Minibinder variants against the MPN domain of CA_C1241

The binder covered a mostly helical surface on the MPN domain of UPF0758 protein CA_C1241 from Clostridium acetobutylicum. Hydrophobic and basic side chains lined this site, with several loops around them. All structures were computed, and each outcome is a prediction from a modelled interface rather than a measurement.

Target sequence: KITSPKEAANLVMEQLRSFNKEHLYVIMLNTKNIVIKISDVSVGSLNSSIVHPREVYVEPILKHAASIILCHNHPSGDPKPSNEDLNITKRLYECSKFIGIELLDHIIIGDGIYISLKEEGLL

Starting binder, 69 residues: DLEELARIARTAPSADAARRRYIAFFRRKLGRTTDEGADAIVDHFIARQEFIARHGPERIDEWLDLLRQ

Computed backbone of the complex, before any changes:
């Protein structure tokens, strides 16, 4: 059960911090915030990759998730969000409204540190 | 966007026409997807809207729990 951004970050930190390319994970949650599945949905595109909403939402729909949390790493180790990170988050948040699967947070993983866009007031 | 979905529901001459228009809408908004992906998204949307119309939006959690059984 995930009740905070710190818990979500801790769940994925060791895997995401070690990658030398950006990976986007989707954490799928049920109505009680228990993890249903974690999927790696975007690999291979460096730094400027555009995440497509299809790649984020199809599996959560098929798993009947109530909500999702997005997590991705910065290979640099610095979790500071880029403008691209903010734009992608806004786009996916808008999609969540008509799909009906809530986007709870987008967590950016650095080297042992993270930033939650929700905690920063950016989501 | 939500207004366009509501317009499709009000104005489509049949369930099949509504479904085709929902598929087109979701392909524009979510980008490229397989036919199976588009079907899954549209089936989810239609089922959710039907549940809300019949039971109200406050019971969505019960519906999701039932689907996962």
């Amino acid at each position: 059960k995930i009740t905070s951004p710190k818990e979500a970050a801790n769940l994925v930190m060791e895997q995401l911090r070690s990658f030398n390319k950006e990976h986007l994970y989707v954490i799928m949650l049920n109505t009680k915030n228990i993890v249903i599945k974690i999927s790696d949905v975007s690999v291979g595109s460096l730094n400027s990759s555009i995440v497509h909403p299809r790649e984020v939402y199809v599996e959560p729909i098929l798993k009947h998730a109530a909500s999702i949390i997005l997590c991705h790493n910065h290979p640099s180790g610095d979790p500071k969000p880029s403008n691209e990170d903010l734009n992608i988050t806004k786009r996916l948040y808008e999609c969540s409204k008509f799909i009906g699967i809530e986007l709870l947070d987008h967590i950016i993983i650095g080297d042992g540190i993270y930033i939650s866009l929700k905690e920063e007031g950016l989501l | 966007d939500l207004e366009e979905l509501a317009r499709i529901a009000r104005t489509a001459p049949s369930a099949d026409a509504a479904r085709r228009r929902y598929i087109a809408f979701f392909r524009r908004k979510l980008g490229r997807t397989t036919d199976e992906g588009a079907d899954a998204i549209v089936d989810h949307f239609i089922a959710r809207q039907e549940f809300i119309a019949r039971h109200g939006p406050e019971r969505i959690d019960e519906w999701l729990d039932l689907l996962r059984q």

In the starting model, binder helices 1 and 2 gathered around target F98, and the following loop met target R54. Helix 3 lay across target V58, I61, I99 and G100, while helix 4 reached target T31, H64 and A66. Each round was compared with the baseline, meaning the best design up to that point.

Round 1 tested R68→L in helix 4, which scored about level with the baseline and was not kept. The arginine had rested against target N30 and H64 and hydrogen-bonded to the H64 backbone. A leucine side chain cannot make that bond, but the variant could not be placed reliably, so the contacts did not explain the tie.

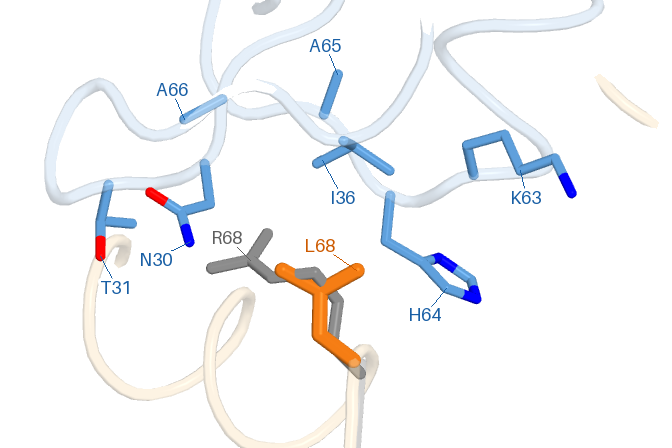
R68→L near target N30, T31 and H64, with the old side chain in gray, the new one in orange and target residues in blue. These views use one predicted model apiece and draw its polar contacts as dashes; some don't hold up in repeat predictions, and the text doesn't count them.

In round 2, R48→T in helix 3 gave a predicted loss. The arginine had lain against target G100, where the lack of a side chain leaves the backbone accessible. Threonine may have been too short to reach it, although the variant's position was uncertain. R48 stayed.

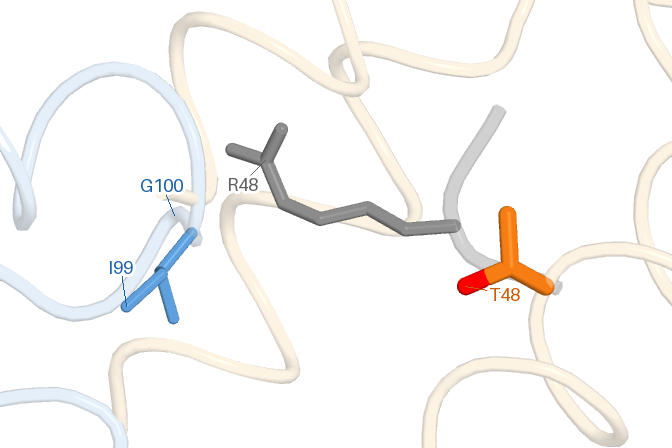
R48→T, overlaid on the baseline pose, beside target I99 and G100.

Round 3, L2→A in helix 1, left predicted binding essentially unchanged. The leucine had touched target F98, whereas alanine made no lasting contact with the target. Helix 2 perhaps covered that ring well enough by itself. The baseline retained L2.

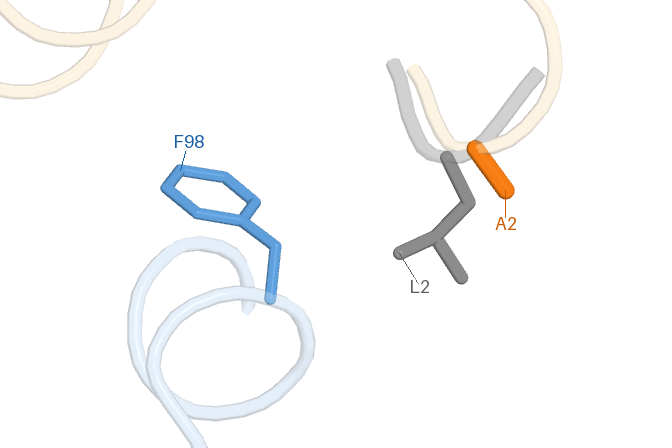
L2→A beside target F98.

H44→I in helix 3 made a poorer predicted binder in round 4 and was dropped. The histidine had both leaned on target I61 and hydrogen-bonded to the backbone of target I99. Isoleucine offers only nonpolar contact, a possible reason for the loss, though the model gave no dependable arrangement.

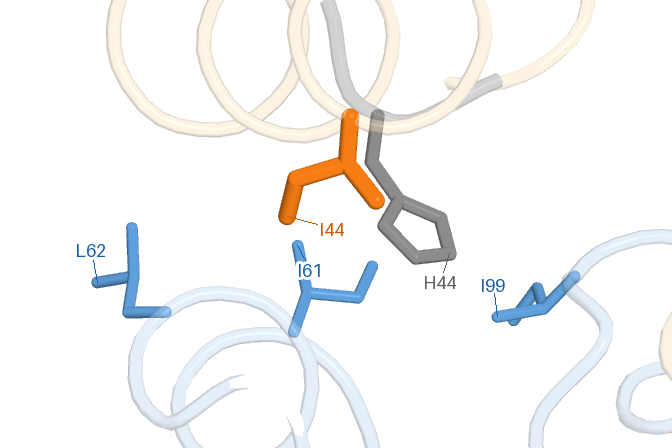
H44→I, superimposed on the baseline pose, with target I61, L62 and I99.

Round 5 introduced G37→E in helix 3, a predicted gain that became the baseline. Glycine had made no consistent contact, while glutamate reached target V58. Binder L30 also shifted from target C95 and F98 toward R54, and binder I41 lost touch with target V58. Glutamate probably helped by filling space, favoring the helix and bringing a negative charge near target R54.

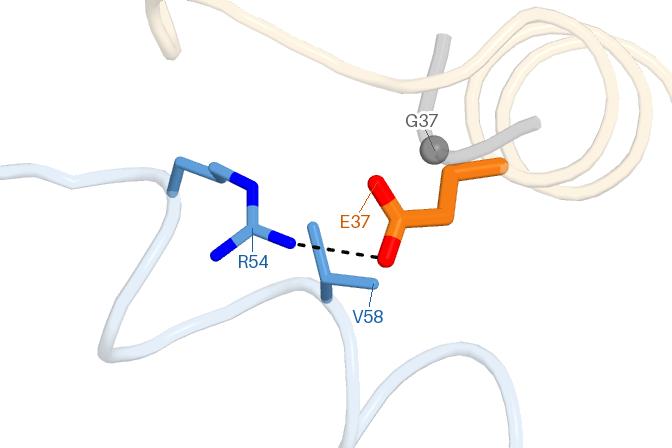
G37→E with target R54 and V58.

With F25→V in helix 2, the round 6 design was less likely to bind, by the model. Binder F25 had sat against target F98, one aromatic ring on another. The smaller valine presumably could not replace that contact, but its placement was unresolved. F25 was retained.

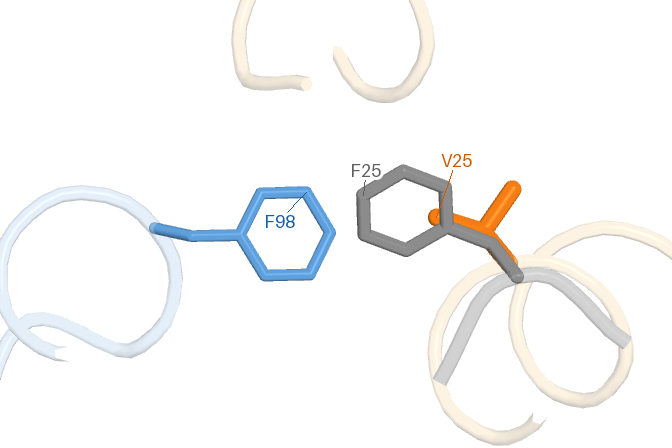
F25→V next to target F98.

Round 7 tried L64→F in helix 4 and produced no clear predicted gain or loss. Both side chains touched target T31 and A66, with the ring exchanging target H64 for A65. Binder H44's hydrogen bond to target I99, seen in the starting model, reappeared, while binder D65 stopped packing against target T31. These shifts may have offset one another, and the baseline stood.

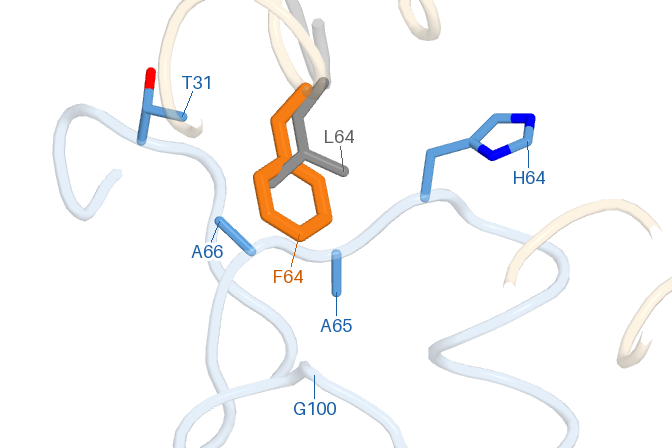
L64→F among target T31, H64, A65 and A66.

R48→F, in round 8, scored far below the baseline and was discarded. The arginine's contact with target G100 gave way to a complex that could not be modelled with confidence. Since both threonine and a bulky ring fared poorly, this position seemed to need arginine's reach, flexibility or charge.

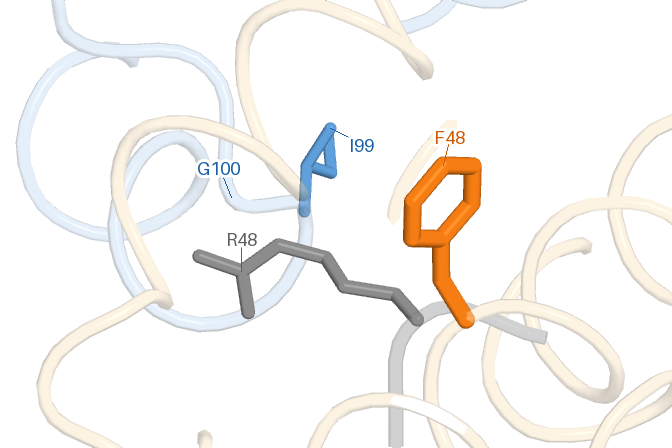
R48→F, laid over the baseline pose, near target I99 and G100.

Round 9 combined D61→Y + L64→T + R68→Q in helix 4, for a predicted loss. Aspartate had rested on target T31, but tyrosine only grazed T31 and E102. Threonine held target T31 and A66 while losing H64, and glutamine preserved the arginine's contacts. Thinner packing at binder positions 61 and 64 was a plausible cause, but no mutation was isolated and none was kept.

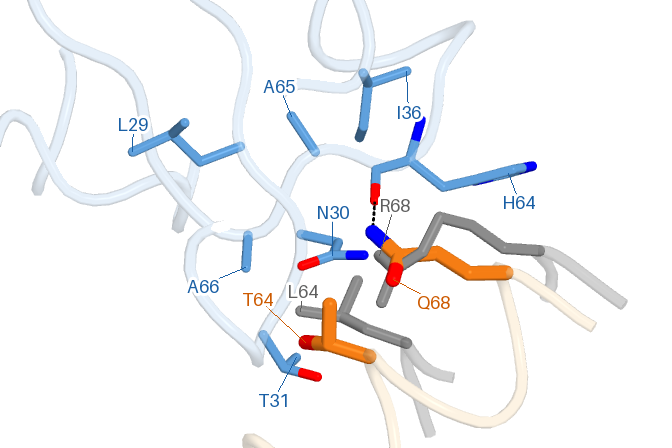
L64→T and R68→Q with target N30, T31, H64 and A66.

In round 10, I41→V + L64→F + R68→Q yielded a better predicted binder, and all three were carried forward. In helix 3, valine maintained the contact with target I61. The phenylalanine lay on target T31, A65 and A66, and glutamine gave up the arginine's packing but hydrogen-bonded to the backbones of target K63 and H64. Binder H44 regained its bond to target I99 and reached I101, while binder D65 lost its packing on target T31. Because L64→F alone had tied, the gain appeared to depend on the other mutations or on the combination.

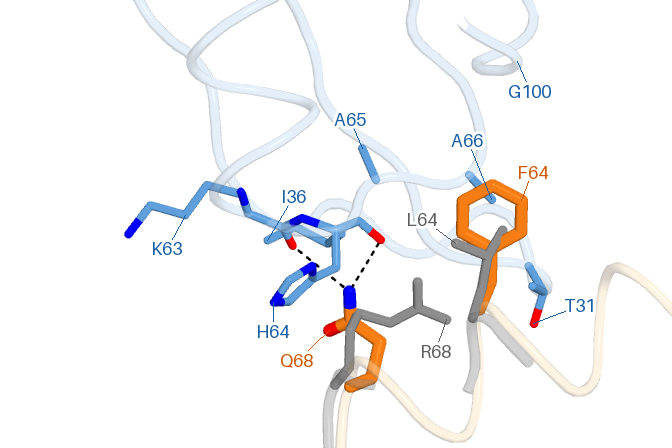
L64→F and R68→Q with target T31, K63, H64, A65 and A66.

Round 11's K29→R in helix 2 was about as likely to bind as the baseline, by the model. Either long, positive side chain lay against target F98, which suggested that they served a similar role. Binder D1 lost a contact with the same ring at no evident cost. K29 stayed.

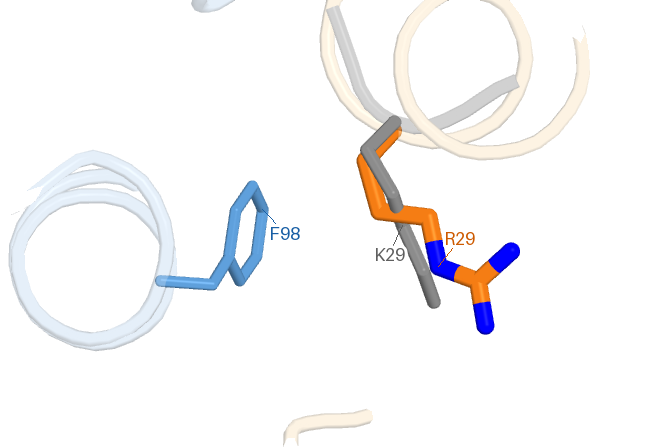
K29→R alongside target F98.

T33→L, in the loop after helix 2, scored above the baseline in round 12 and was adopted. Both residues touched target R54, but leucine's larger nonpolar surface may have better suited the hydrocarbon part of that arginine. Binder L30 also picked up a contact with target I99.

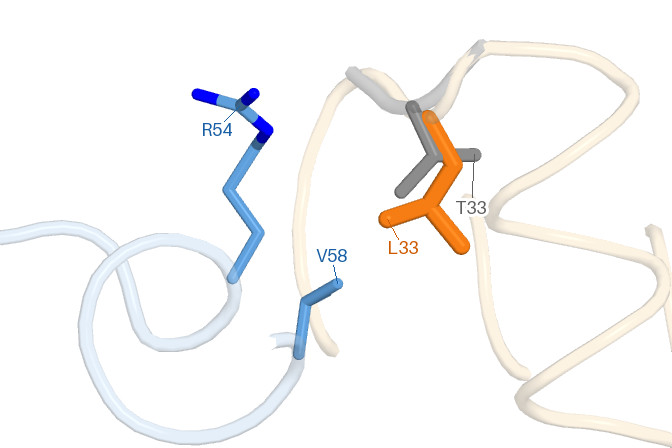
T33→L near target R54 and V58.

Round 13 brought F25→I + F26→H + Q68→S and a large predicted loss. Both new helix 2 residues still touched target F98, now joined by binder L5, but isoleucine lacks a ring and histidine is more polar than phenylalanine. Serine lost the glutamine's bonds to the backbones of target K63 and H64, and binder H44 parted from target I101. Either end of the interface could have been responsible, and the whole set was dropped.

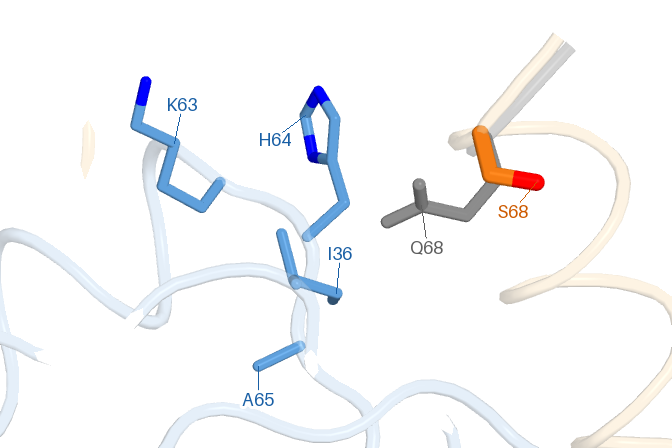
Q68→S beside target K63, H64 and A65.

The reversal F64→L in round 14 made the design less likely to bind, by the model, so F64 remained. Leucine touched target H64 in place of A65. Binder H44 left target I99 and I101 to pack and hydrogen-bond with target H64, and binder D65 formed a salt bridge with target K32. These new polar contacts evidently did not compensate. The ring mattered in this background despite its tie in round 7, possibly by helping to position binder H44.

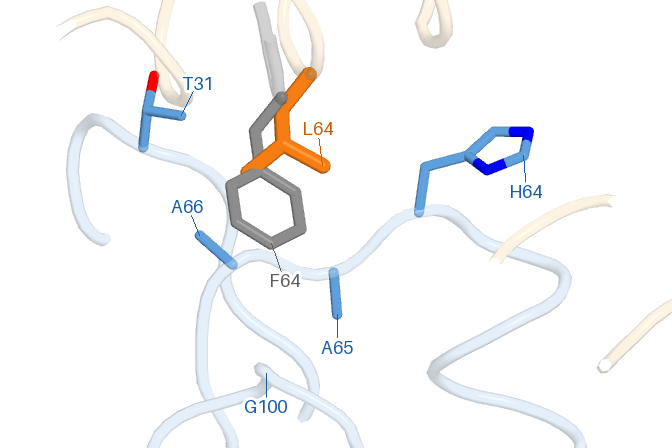
F64→L among target T31, H64, A65 and A66.

Round 15 tested V41→E, which gave a far poorer predicted binder and was not kept. The valine had met target I61 in a hydrophobic stretch of the site. No reliable pose emerged for the variant, but the cost of burying a charge there was a likely explanation.

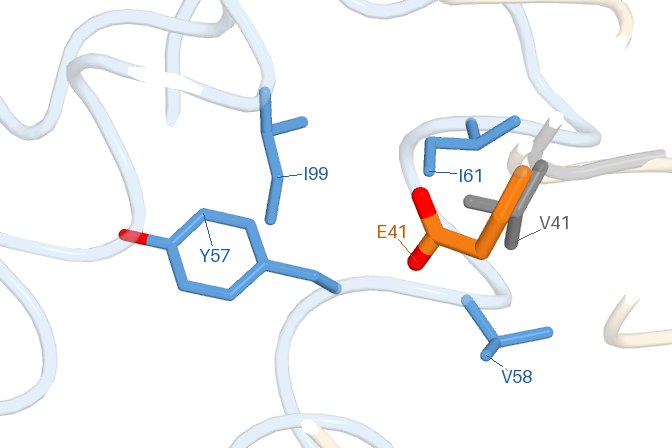
V41→E, overlaid on the baseline pose, with target Y57, V58, I61 and I99.

In round 16, the loop mutation R32→P delivered a predicted gain and entered the baseline. The backbone hydrogen bond to target R54 survived, and proline added packing against target H52 and R54. It may also have helped by stiffening the loop and removing a positive charge next to the target's arginine.

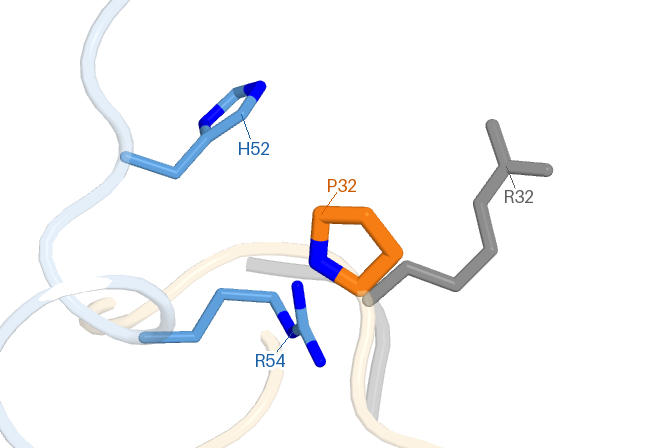
R32→P with target H52 and R54.

H44→F scored below the baseline in round 17 and was set aside. Phenylalanine preserved the contacts with target I61 and I101 but lost the hydrogen bond to target I99, while binder L67 gained a backbone bond to target H64. Together with round 4, this suggested that histidine's polar ring supplied something hydrophobic bulk could not.

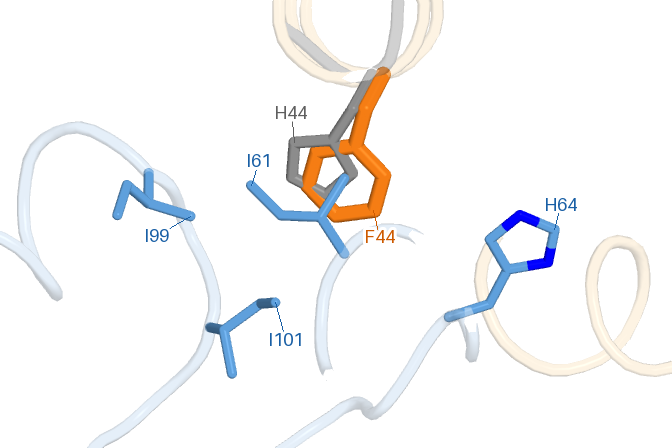
H44→F with target I61, H64, I99 and I101.

The best design overall came from round 16 and carried R32→P + T33→L + G37→E + I41→V + L64→F + R68→Q. It was a far better predicted binder than the start. Its interface was modelled with confidence and included a salt bridge between binder E37 and target R54.

Final binder: DLEELARIARTAPSADAARRRYIAFFRRKLGPLTDEEADAVVDHFIARQEFIARHGPERIDEWFDLLQQ

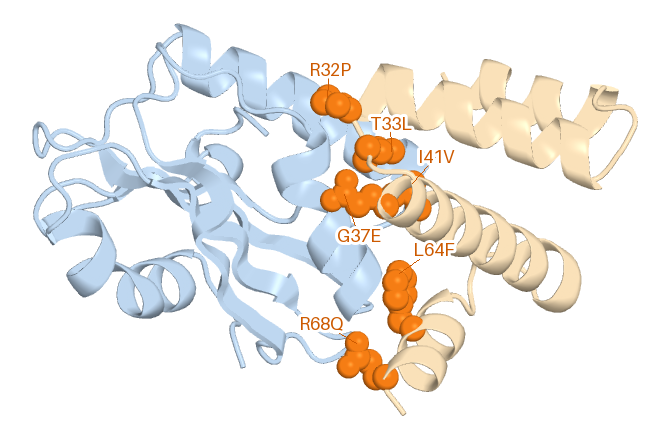
The final complex, with the target in pale blue, the binder in pale orange and the side chains that differ from the start as orange spheres.

For this target, the predictions favored surrounding target F98 with binder F25, F26 and L30, although only F25 was tested alone. Nearby, binder position 2 tolerated alanine and position 29 tolerated arginine. Around target R54 and V58, they favored proline at binder position 32, a nonpolar leucine at 33 and glutamate at 37.

Along helix 3, the preferred binder residues were a branched hydrophobic one at 41 against target I61, a hydrogen-bonding histidine at 44 and a long arginine at 48. Helix 4 did best with an aromatic ring at 64, accompanied by a glutamine at 68 that reached the target backbone. The predictions argued against a negative charge at 41, purely hydrophobic replacements at 44, threonine or phenylalanine at 48, and a smaller side chain at 25.